Interviewer: The target is prefoldin subunit alpha from Thermoplasmatales archaeon E-plasma.

Target sequence: MIRLTENEQEITLSQEIQYLQNIIESTDRQISVLSKGAEDYLRALSVLEESAIESSGDVRISIGGGVFVKARIESSKPLIIPIGSGIFIEESPDQTKERLKKLISDINATLENMNAQRKVAASQYEQLISMMRENAGKKE

Starting binder: SRSKRRVLRRARRLLRVFARRVNDPLETIQMRSAIDLPAREPDARRFARAILELFAAAREKYGIPDPEHDEALRELERIARS

Folding the sequences together gives this model.
């Protein structure tokens, strides 16, 4: 059992603080991505639940530069949905509504877990900062 | 129905391998949703093909080497070709 010198203890404490900061920052980035994803899925679900696609016929699609192409919505056809990594499949509107609800529920459950993880990391970070202040006060 | 259950079981095994390598929680949730698609898909071959395309694209996107569960991949390929 080897006791660390005060300098070695300060270096180890500083490394742990940096590690916790990195975890907190990474977790915040992931929370932001998931929250935006949930908002996106909610918008799609709202459109499908209001049957707005079924009541729409003629639309215009932007192709850039302020130029539009006229199009018609095929409201009786299956939807084209993403399943990841740029791959798409066809799915009925009713099935898509159910899937969107599950996706949103899964995102919310993941966000709860990430917020709990962040809280633990933040508490540990505050403890280490307090220890660092005590060591600095002793070195006047 | 039985063929679909086998496809789902194989896809879930491959997802676990990929989830360890994919560092994007939204992508992981989206892929899991695809594997849990309703049992209303009538053609196991088409479903297996779509899942194989998903995993091939994910492998390329994230630089994942061949998964350790080659048996699951081979079974999906067999179903897709039948």
């Amino acid at each position: 059992m080897i006791r660390l010198t005060e300098n070695e203890q300060e270096i180890t404490l500083s490394q742990e603080i940096q590690y916790l900061q990195n975890i907190i920052e990474s977790t915040d980035r992931q929370i932001s991505v998931l929250s935006k994803g949930a908002e996106d899925y909610l918008r799609a679900l709202s459109v499908l639940e209001e049957s707005a696609i079924e009541s729409s016929g003629d639309v215009r699609i932007s192709i850039g530069g302020g130029v539009f192409v006229k199009a018609r919505i095929e409201s009786s056809k299956p939807l084209i949905i993403p399943i990841g990594s740029g791959i798409f499949i066809e799915e009925s509107p009713d099935q898509t509504k159910e899937r969107l609800k599950k996706l949103i529920s899964d995102i919310n459950a993941t966000l709860e877990n990430m917020n709990a993880q962040r809280k633990v990391a933040a508490s540990q970070y505050e403890q280490l900062i307090s220890m660092m202040r005590e060591n600095a006060g002793k070195k006047e | 129905s039985r063929s679909k259950r086998r496809v789902l079981r194989r896809a879930r095994r491959l997802l676990r391998v990929f989830a360890r390598r994919v560092n994007d929680p939204l992508e992981t949730i989206q892929m899991r949703s695809a594997i849990d698609l309703p049992a209303r898909e009538p053609d196991a071959r088409r479903f297996a093909r779509a899942i194989l395309e998903l995993f091939a694209a994910a492998r390329e996107k994230y630089g994942i080497p061949d998964p350790e569960h080659d048996e699951a991949l081979r079974e999906l390929e067999r179903i897709a070709r039948s």

Designer: Every structure and binding effect here is computed, and none is measured.

Interviewer: Does the first trial, I29W with S33V, bring about stronger predicted binding than the starting design, our template?

Designer: No, predicted binding weakens sharply. On the binder's second helix, Ile29 lies against target Asp106 and Ile107, and Ser33 against target Leu103. The variant has no reliable pose. Bulky tryptophan may crowd that surface, but valine could share the blame.

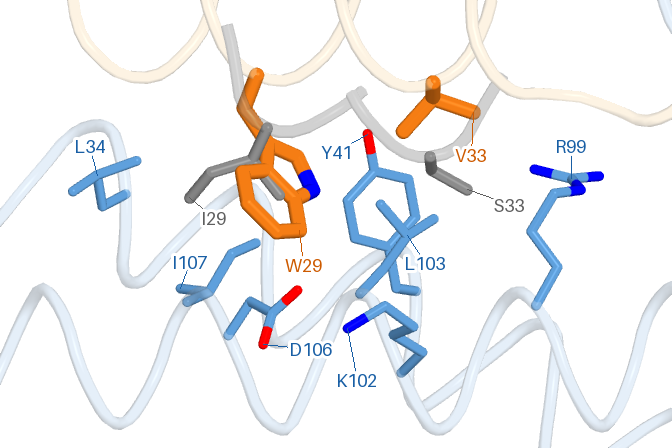
I29W and S33V near target Leu103, Asp106 and Ile107, with old side chains gray, new ones orange and target residues blue. The close-ups each come from a single predicted structure, whose polar contacts are dashed; some don't hold up in repeat predictions, and the text doesn't count them.

Interviewer: Does the L26V and S33F variant retain less predicted affinity than the template?

Designer: Yes, far less. Binder Leu26, also in the second helix, nestles among target Val33, Leu34, Gly37 and Ile107. Valine may be too short for that hydrophobic patch, or phenylalanine too large for the serine's place. No dependable pose emerges to settle it.

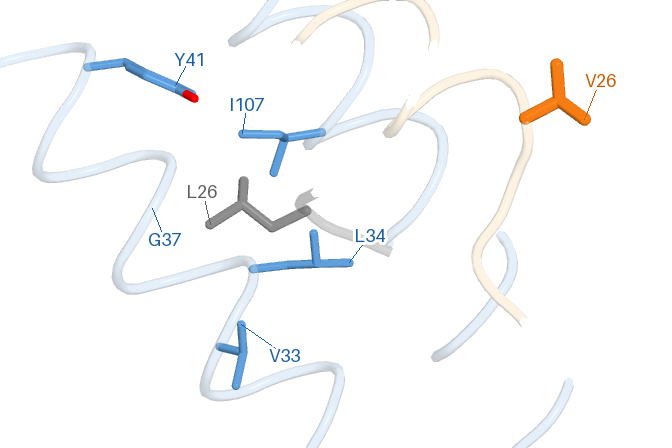
L26V laid onto the template's pose, near target Val33, Leu34, Gly37 and Ile107.

Interviewer: Which better describes the modelled E27N and S33D variant, a stronger binder or a weaker one?

Designer: A much stronger one, by prediction. Binder Asp33 keeps the contact with target Leu103 and adds a salt bridge to target Arg99. Binder Asn27 gives up the glutamate's hydrogen bonding to target Ser85. The charge pairing is a plausible source of the gain, though neither mutation appears alone. Both carry forward in the new template.

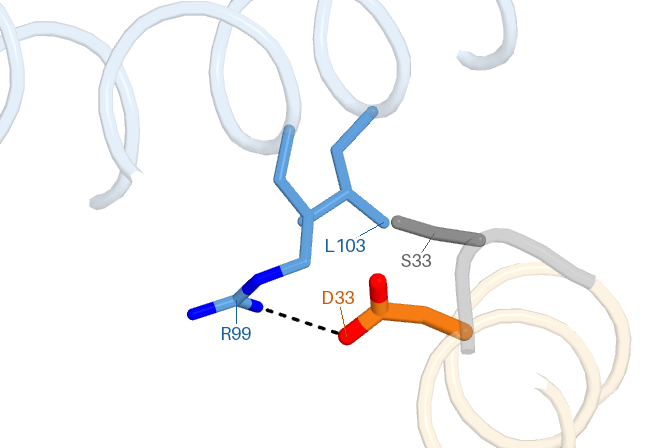
S33D beside target Arg99 and Leu103.

Interviewer: Would the binder be expected to bind better or worse after Q30A and A50R?

Designer: Far worse, apparently. Binder Gln30 hydrogen-bonds to target Tyr41, which alanine only grazes. In the third helix, binder Ala50 brushes target Ile83, Gly84 and Ser85, whereas arginine finds no lasting contact. The binder shifts and loses its salt bridge to target Arg99, possibly because arginine needs more room.

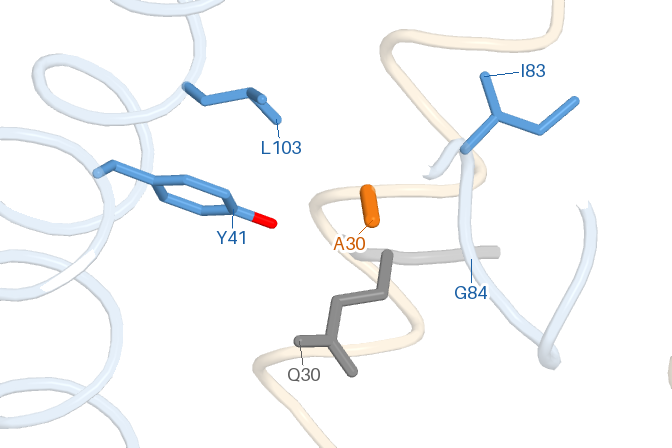
Q30A near target Tyr41, Ile83, Gly84 and Leu103.

Interviewer: Assuming the Q30L and A44P variant were built, would it beat the template?

Designer: Probably not; it is predicted to fall far short. Binder Leu30 rests against target Gly84 and Leu103 but cannot hydrogen-bond to target Tyr41, and the pose moves. Binder position 44 makes no stable target contact either way, though proline could disturb the third helix.

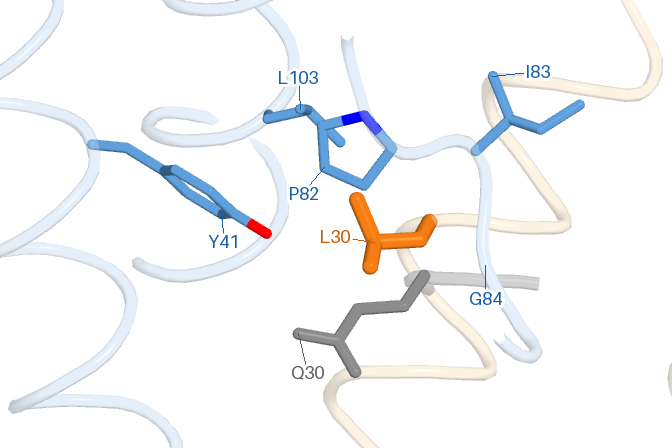
Q30L near target Tyr41, Gly84 and Leu103.

Interviewer: Is L26A with P38D a neutral change for predicted binding?

Designer: No, it is computed to be highly detrimental, with no trustworthy pose. Alanine removes most of the side chain that binder Leu26 sets against target Val33, Leu34 and Ile107. Binder Pro38, in the second helix, touches target Ile83, an unpromising neighbor for charged aspartate. Either mutation could cost hydrophobic packing.

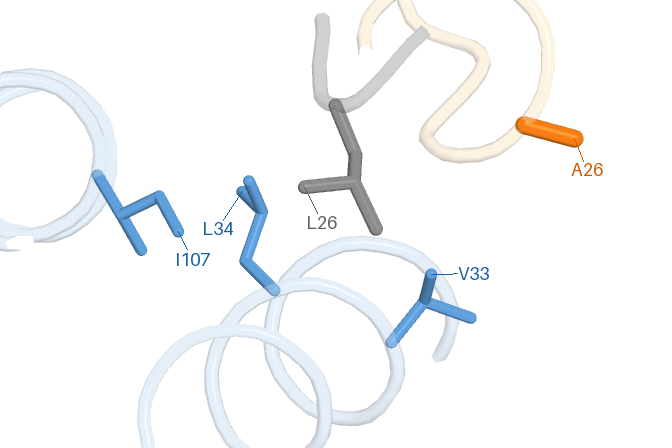
L26A laid onto the template's pose, near target Val33, Leu34 and Ile107.

Interviewer: Do R40F and R46L bring about stronger predicted binding?

Designer: No, it weakens greatly, and the model cannot place the variant with confidence. Binder Arg40, late in the second helix, forms a salt bridge with target Glu91, which phenylalanine cannot do. Binder Arg46, in the third helix, leans on target Ile87. Losing the charge pair may matter, but the effects are entangled.

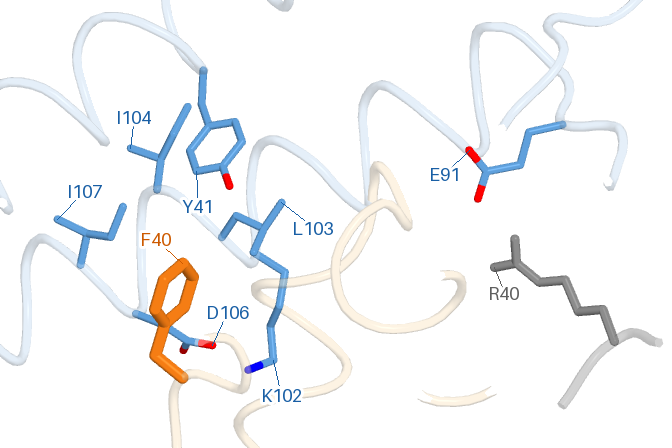
R40F laid onto the template's pose, with target residues including Tyr41, Glu91 and Leu103.

Interviewer: Does the Q30R and D33S variant retain less predicted affinity?

Designer: Yes, much less. Binder Arg30 still hydrogen-bonds to target Tyr41, while binder Ser33 offers target Arg99 a hydrogen bond in place of the salt bridge. The pose shifts, and binder Pro25, Pro38 and Arg46 lose packing. This fits a preference for negative charge at binder position 33, although the longer arginine could also be responsible.

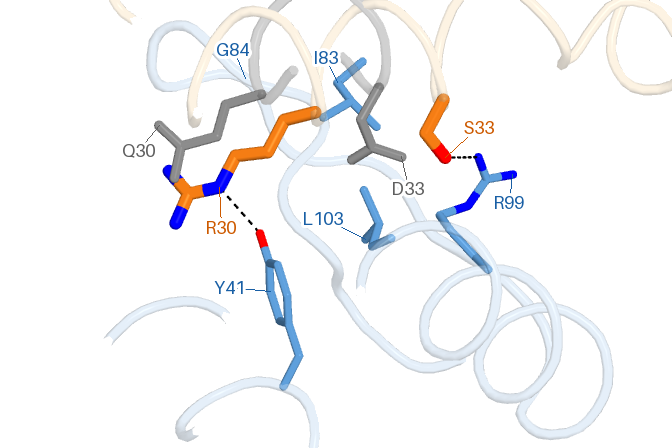
D33S and Q30R near target Tyr41, Gly84, Arg99 and Leu103.

Interviewer: Is the E41F and R46L variant modelled as a stronger binder or a weaker one?

Designer: A far weaker one, in the model. Binder Glu41, in a loop, skims target Ile87, and binder Arg46 rests on it. Neither replacement holds a target contact, and the binder moves, breaking its salt bridge to target Arg99. Adding hydrophobic residues near an isoleucine does not guarantee packing.

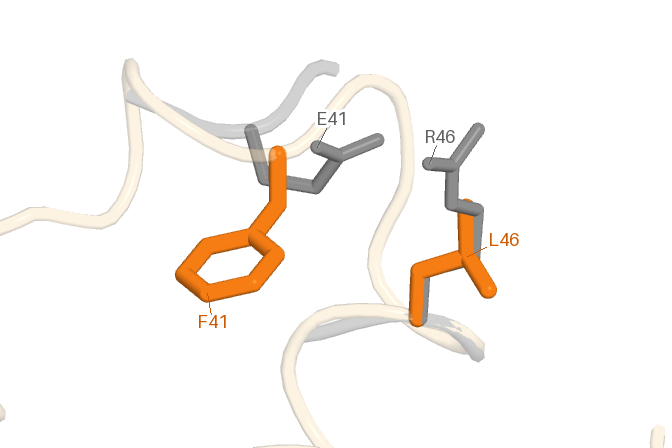
R46L and E41F, with the old binder laid onto the new pose and no target residue close enough to draw.

Interviewer: Would predicted binding be better or worse after P38I and L76A?

Designer: Better, by prediction. Binder Ile38 keeps the proline's contact with target Ile83, and binder Ala50 now settles against that residue too. Isoleucine may suit both the helix and this hydrophobic strand better. Position 76, in the binder's fourth helix, has no steady target contact before or after, but an indirect effect is possible. Both mutations join the template.

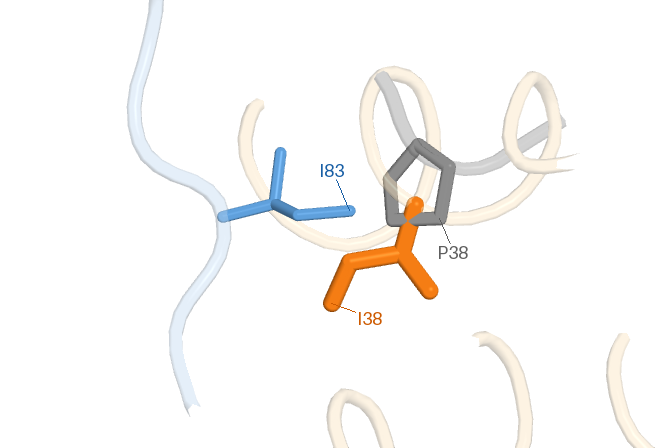
P38I beside target Ile83.

Interviewer: If the P25L and L26Y variant were built, would it beat the template?

Designer: Probably not; they are predicted to be about even, so the template stays. Binder Leu25 keeps the proline's contacts with target Thr110 and Met114, and its backbone hydrogen-bonds to target Gln30. Binder Tyr26 covers the leucine's patch plus target Gly37. Those gains may be offset, since binder Gln30 loses its bond to target Tyr41 and binder Ala50 leaves target Ile83.

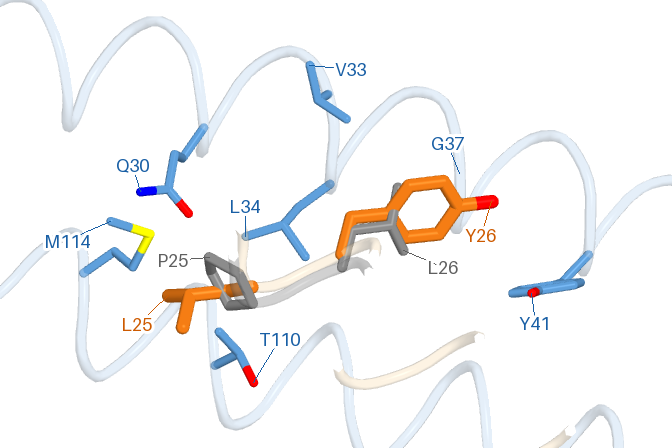
L26Y and P25L near target Gln30, Val33, Leu34, Gly37, Thr110 and Met114.

Interviewer: Is R40Y with R49I neutral for predicted binding?

Designer: No, it is predicted to be very harmful. Binder Arg40 pairs with target Glu91 and hydrogen-bonds to the backbone of target Glu90, while tyrosine holds no contact. Binder Ile49, in the third helix, packs against target Ile87, which the arginine only brushes. That seems poor compensation, and the shifted pose also costs binder Glu53 its bond to the backbone of target Ser85.

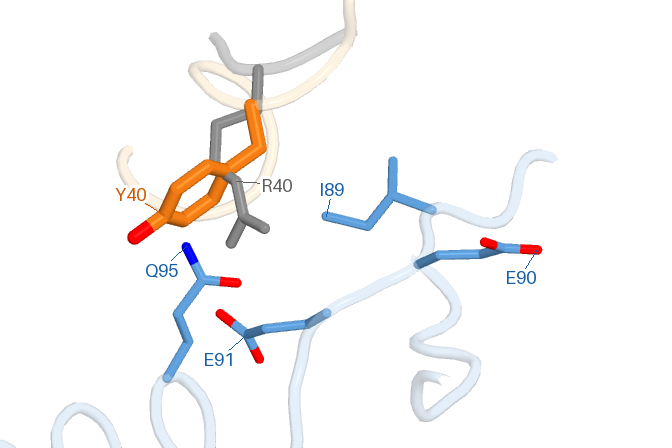
R40Y near target Ile89, Glu90 and Glu91.

Interviewer: Do L37Q and G63R bring about stronger predicted binding?

Designer: No, predicted binding weakens. Binder Leu37, in the second helix, fits against target Ile81, Ile89 and Arg99. Polar glutamine keeps only the arginine contact, suggesting that the isoleucines favor a hydrophobic partner. Binder position 63 lies in a loop with no steady target contact either way, so contacts don't explain its role.

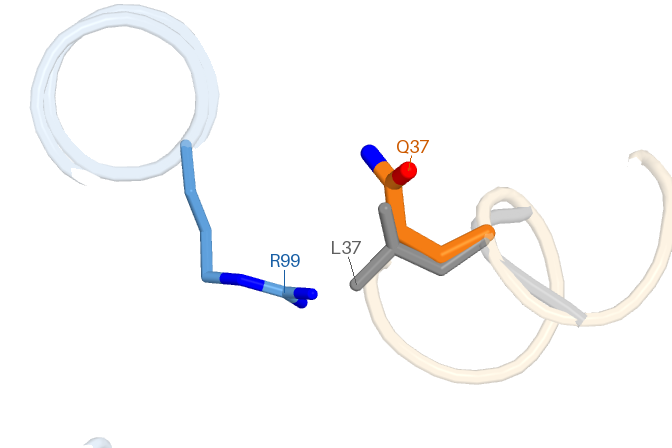
L37Q beside target Arg99, with the old binder laid onto the new pose.

Interviewer: Does the P25A and R40L variant retain less predicted affinity?

Designer: Yes, far less. Binder Ala25 touches target Leu34 instead of Thr110 and Met114. Binder Leu40 finds target Ile89 but gives up the polar links to target Glu90 and Glu91. Hydrophobic contact seems a poor substitute there, though the smaller residue at binder position 25 may also hurt.

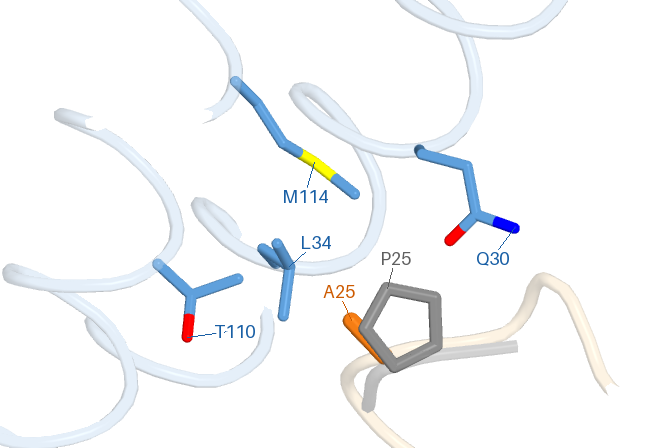
P25A near target Gln30, Leu34, Thr110 and Met114.

Interviewer: Is the L26Q and E41D variant predicted to be a stronger binder or a weaker one?

Designer: A much weaker one, as computed. Binder Gln26 still meets target Val33 and Leu34 but loses target Ile107, and its amide probably suits that nonpolar patch poorly. Binder Asp41, like the glutamate, only skims the target. The hydrogen bond from binder Gln30 to target Tyr41 also disappears.

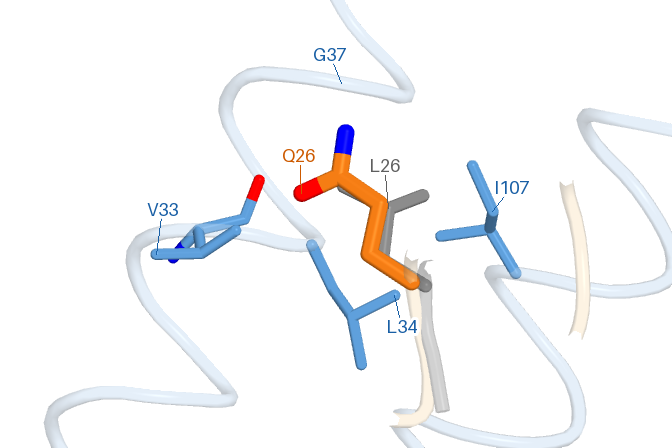
L26Q near target Val33, Leu34, Gly37 and Ile107.

Interviewer: Would the binder be expected to bind better or worse after R40H and E53F?

Designer: Far worse, apparently. Binder His40 keeps none of the arginine's contacts. Binder Glu53, in the third helix, hydrogen-bonds to the backbone and side chain of target Ser85, whereas phenylalanine lies against target Ile87. The pose shifts, plausibly because both polar anchors are gone.

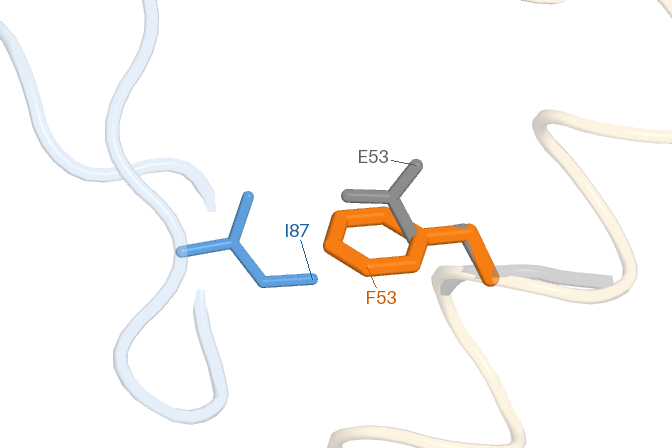
E53F beside target Ile87, with the old binder laid onto the new pose.

Interviewer: Which design comes out best overall?

Designer: The template carrying E27N, S33D, P38I and L76A. It is predicted to bind far better than the start, with a confidently modelled interface.

Final sequence: SRSKRRVLRRARRLLRVFARRVNDPLNTIQMRDAIDLIAREPDARRFARAILELFAAAREKYGIPDPEHDEALREAERIARS

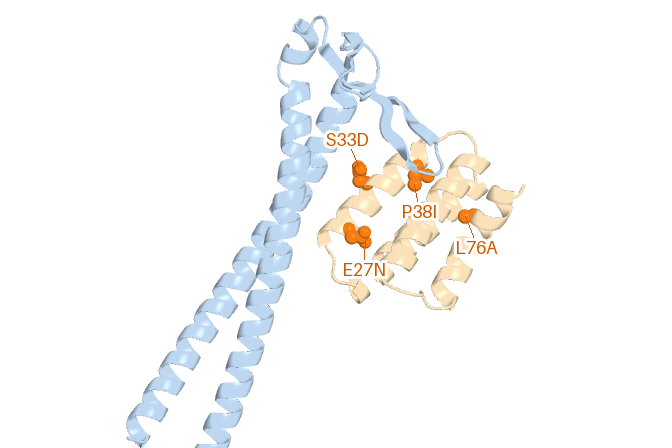
The whole final complex, with the target pale blue, the binder pale orange and side chains that differ from the start as orange spheres.

Interviewer: What does this target want from a binder?

Designer: The predictions favor hydrophobic packing held in place by polar anchors, though paired mutations make each assignment an inference. Against the target's helices, they favor proline or leucine at binder position 25, a large residue such as leucine or tyrosine at 26, and isoleucine at 29. Against its strands, they favor binder Leu37 on target Ile81 and Ile89, binder Ile38 and Ala50 on target Ile83, and binder Arg46 on target Ile87.

The favored anchors are binder Asp33 to target Arg99, binder Arg40 to target Glu90 and Glu91, binder Gln30 to target Tyr41, and binder Glu53 to target Ser85. The predictions argue against shrinking binder position 26, putting glutamine at 26 or 37, and trading those anchors for hydrophobic side chains. Every variant that replaces binder Arg40 or Gln30 is predicted to bind far worse.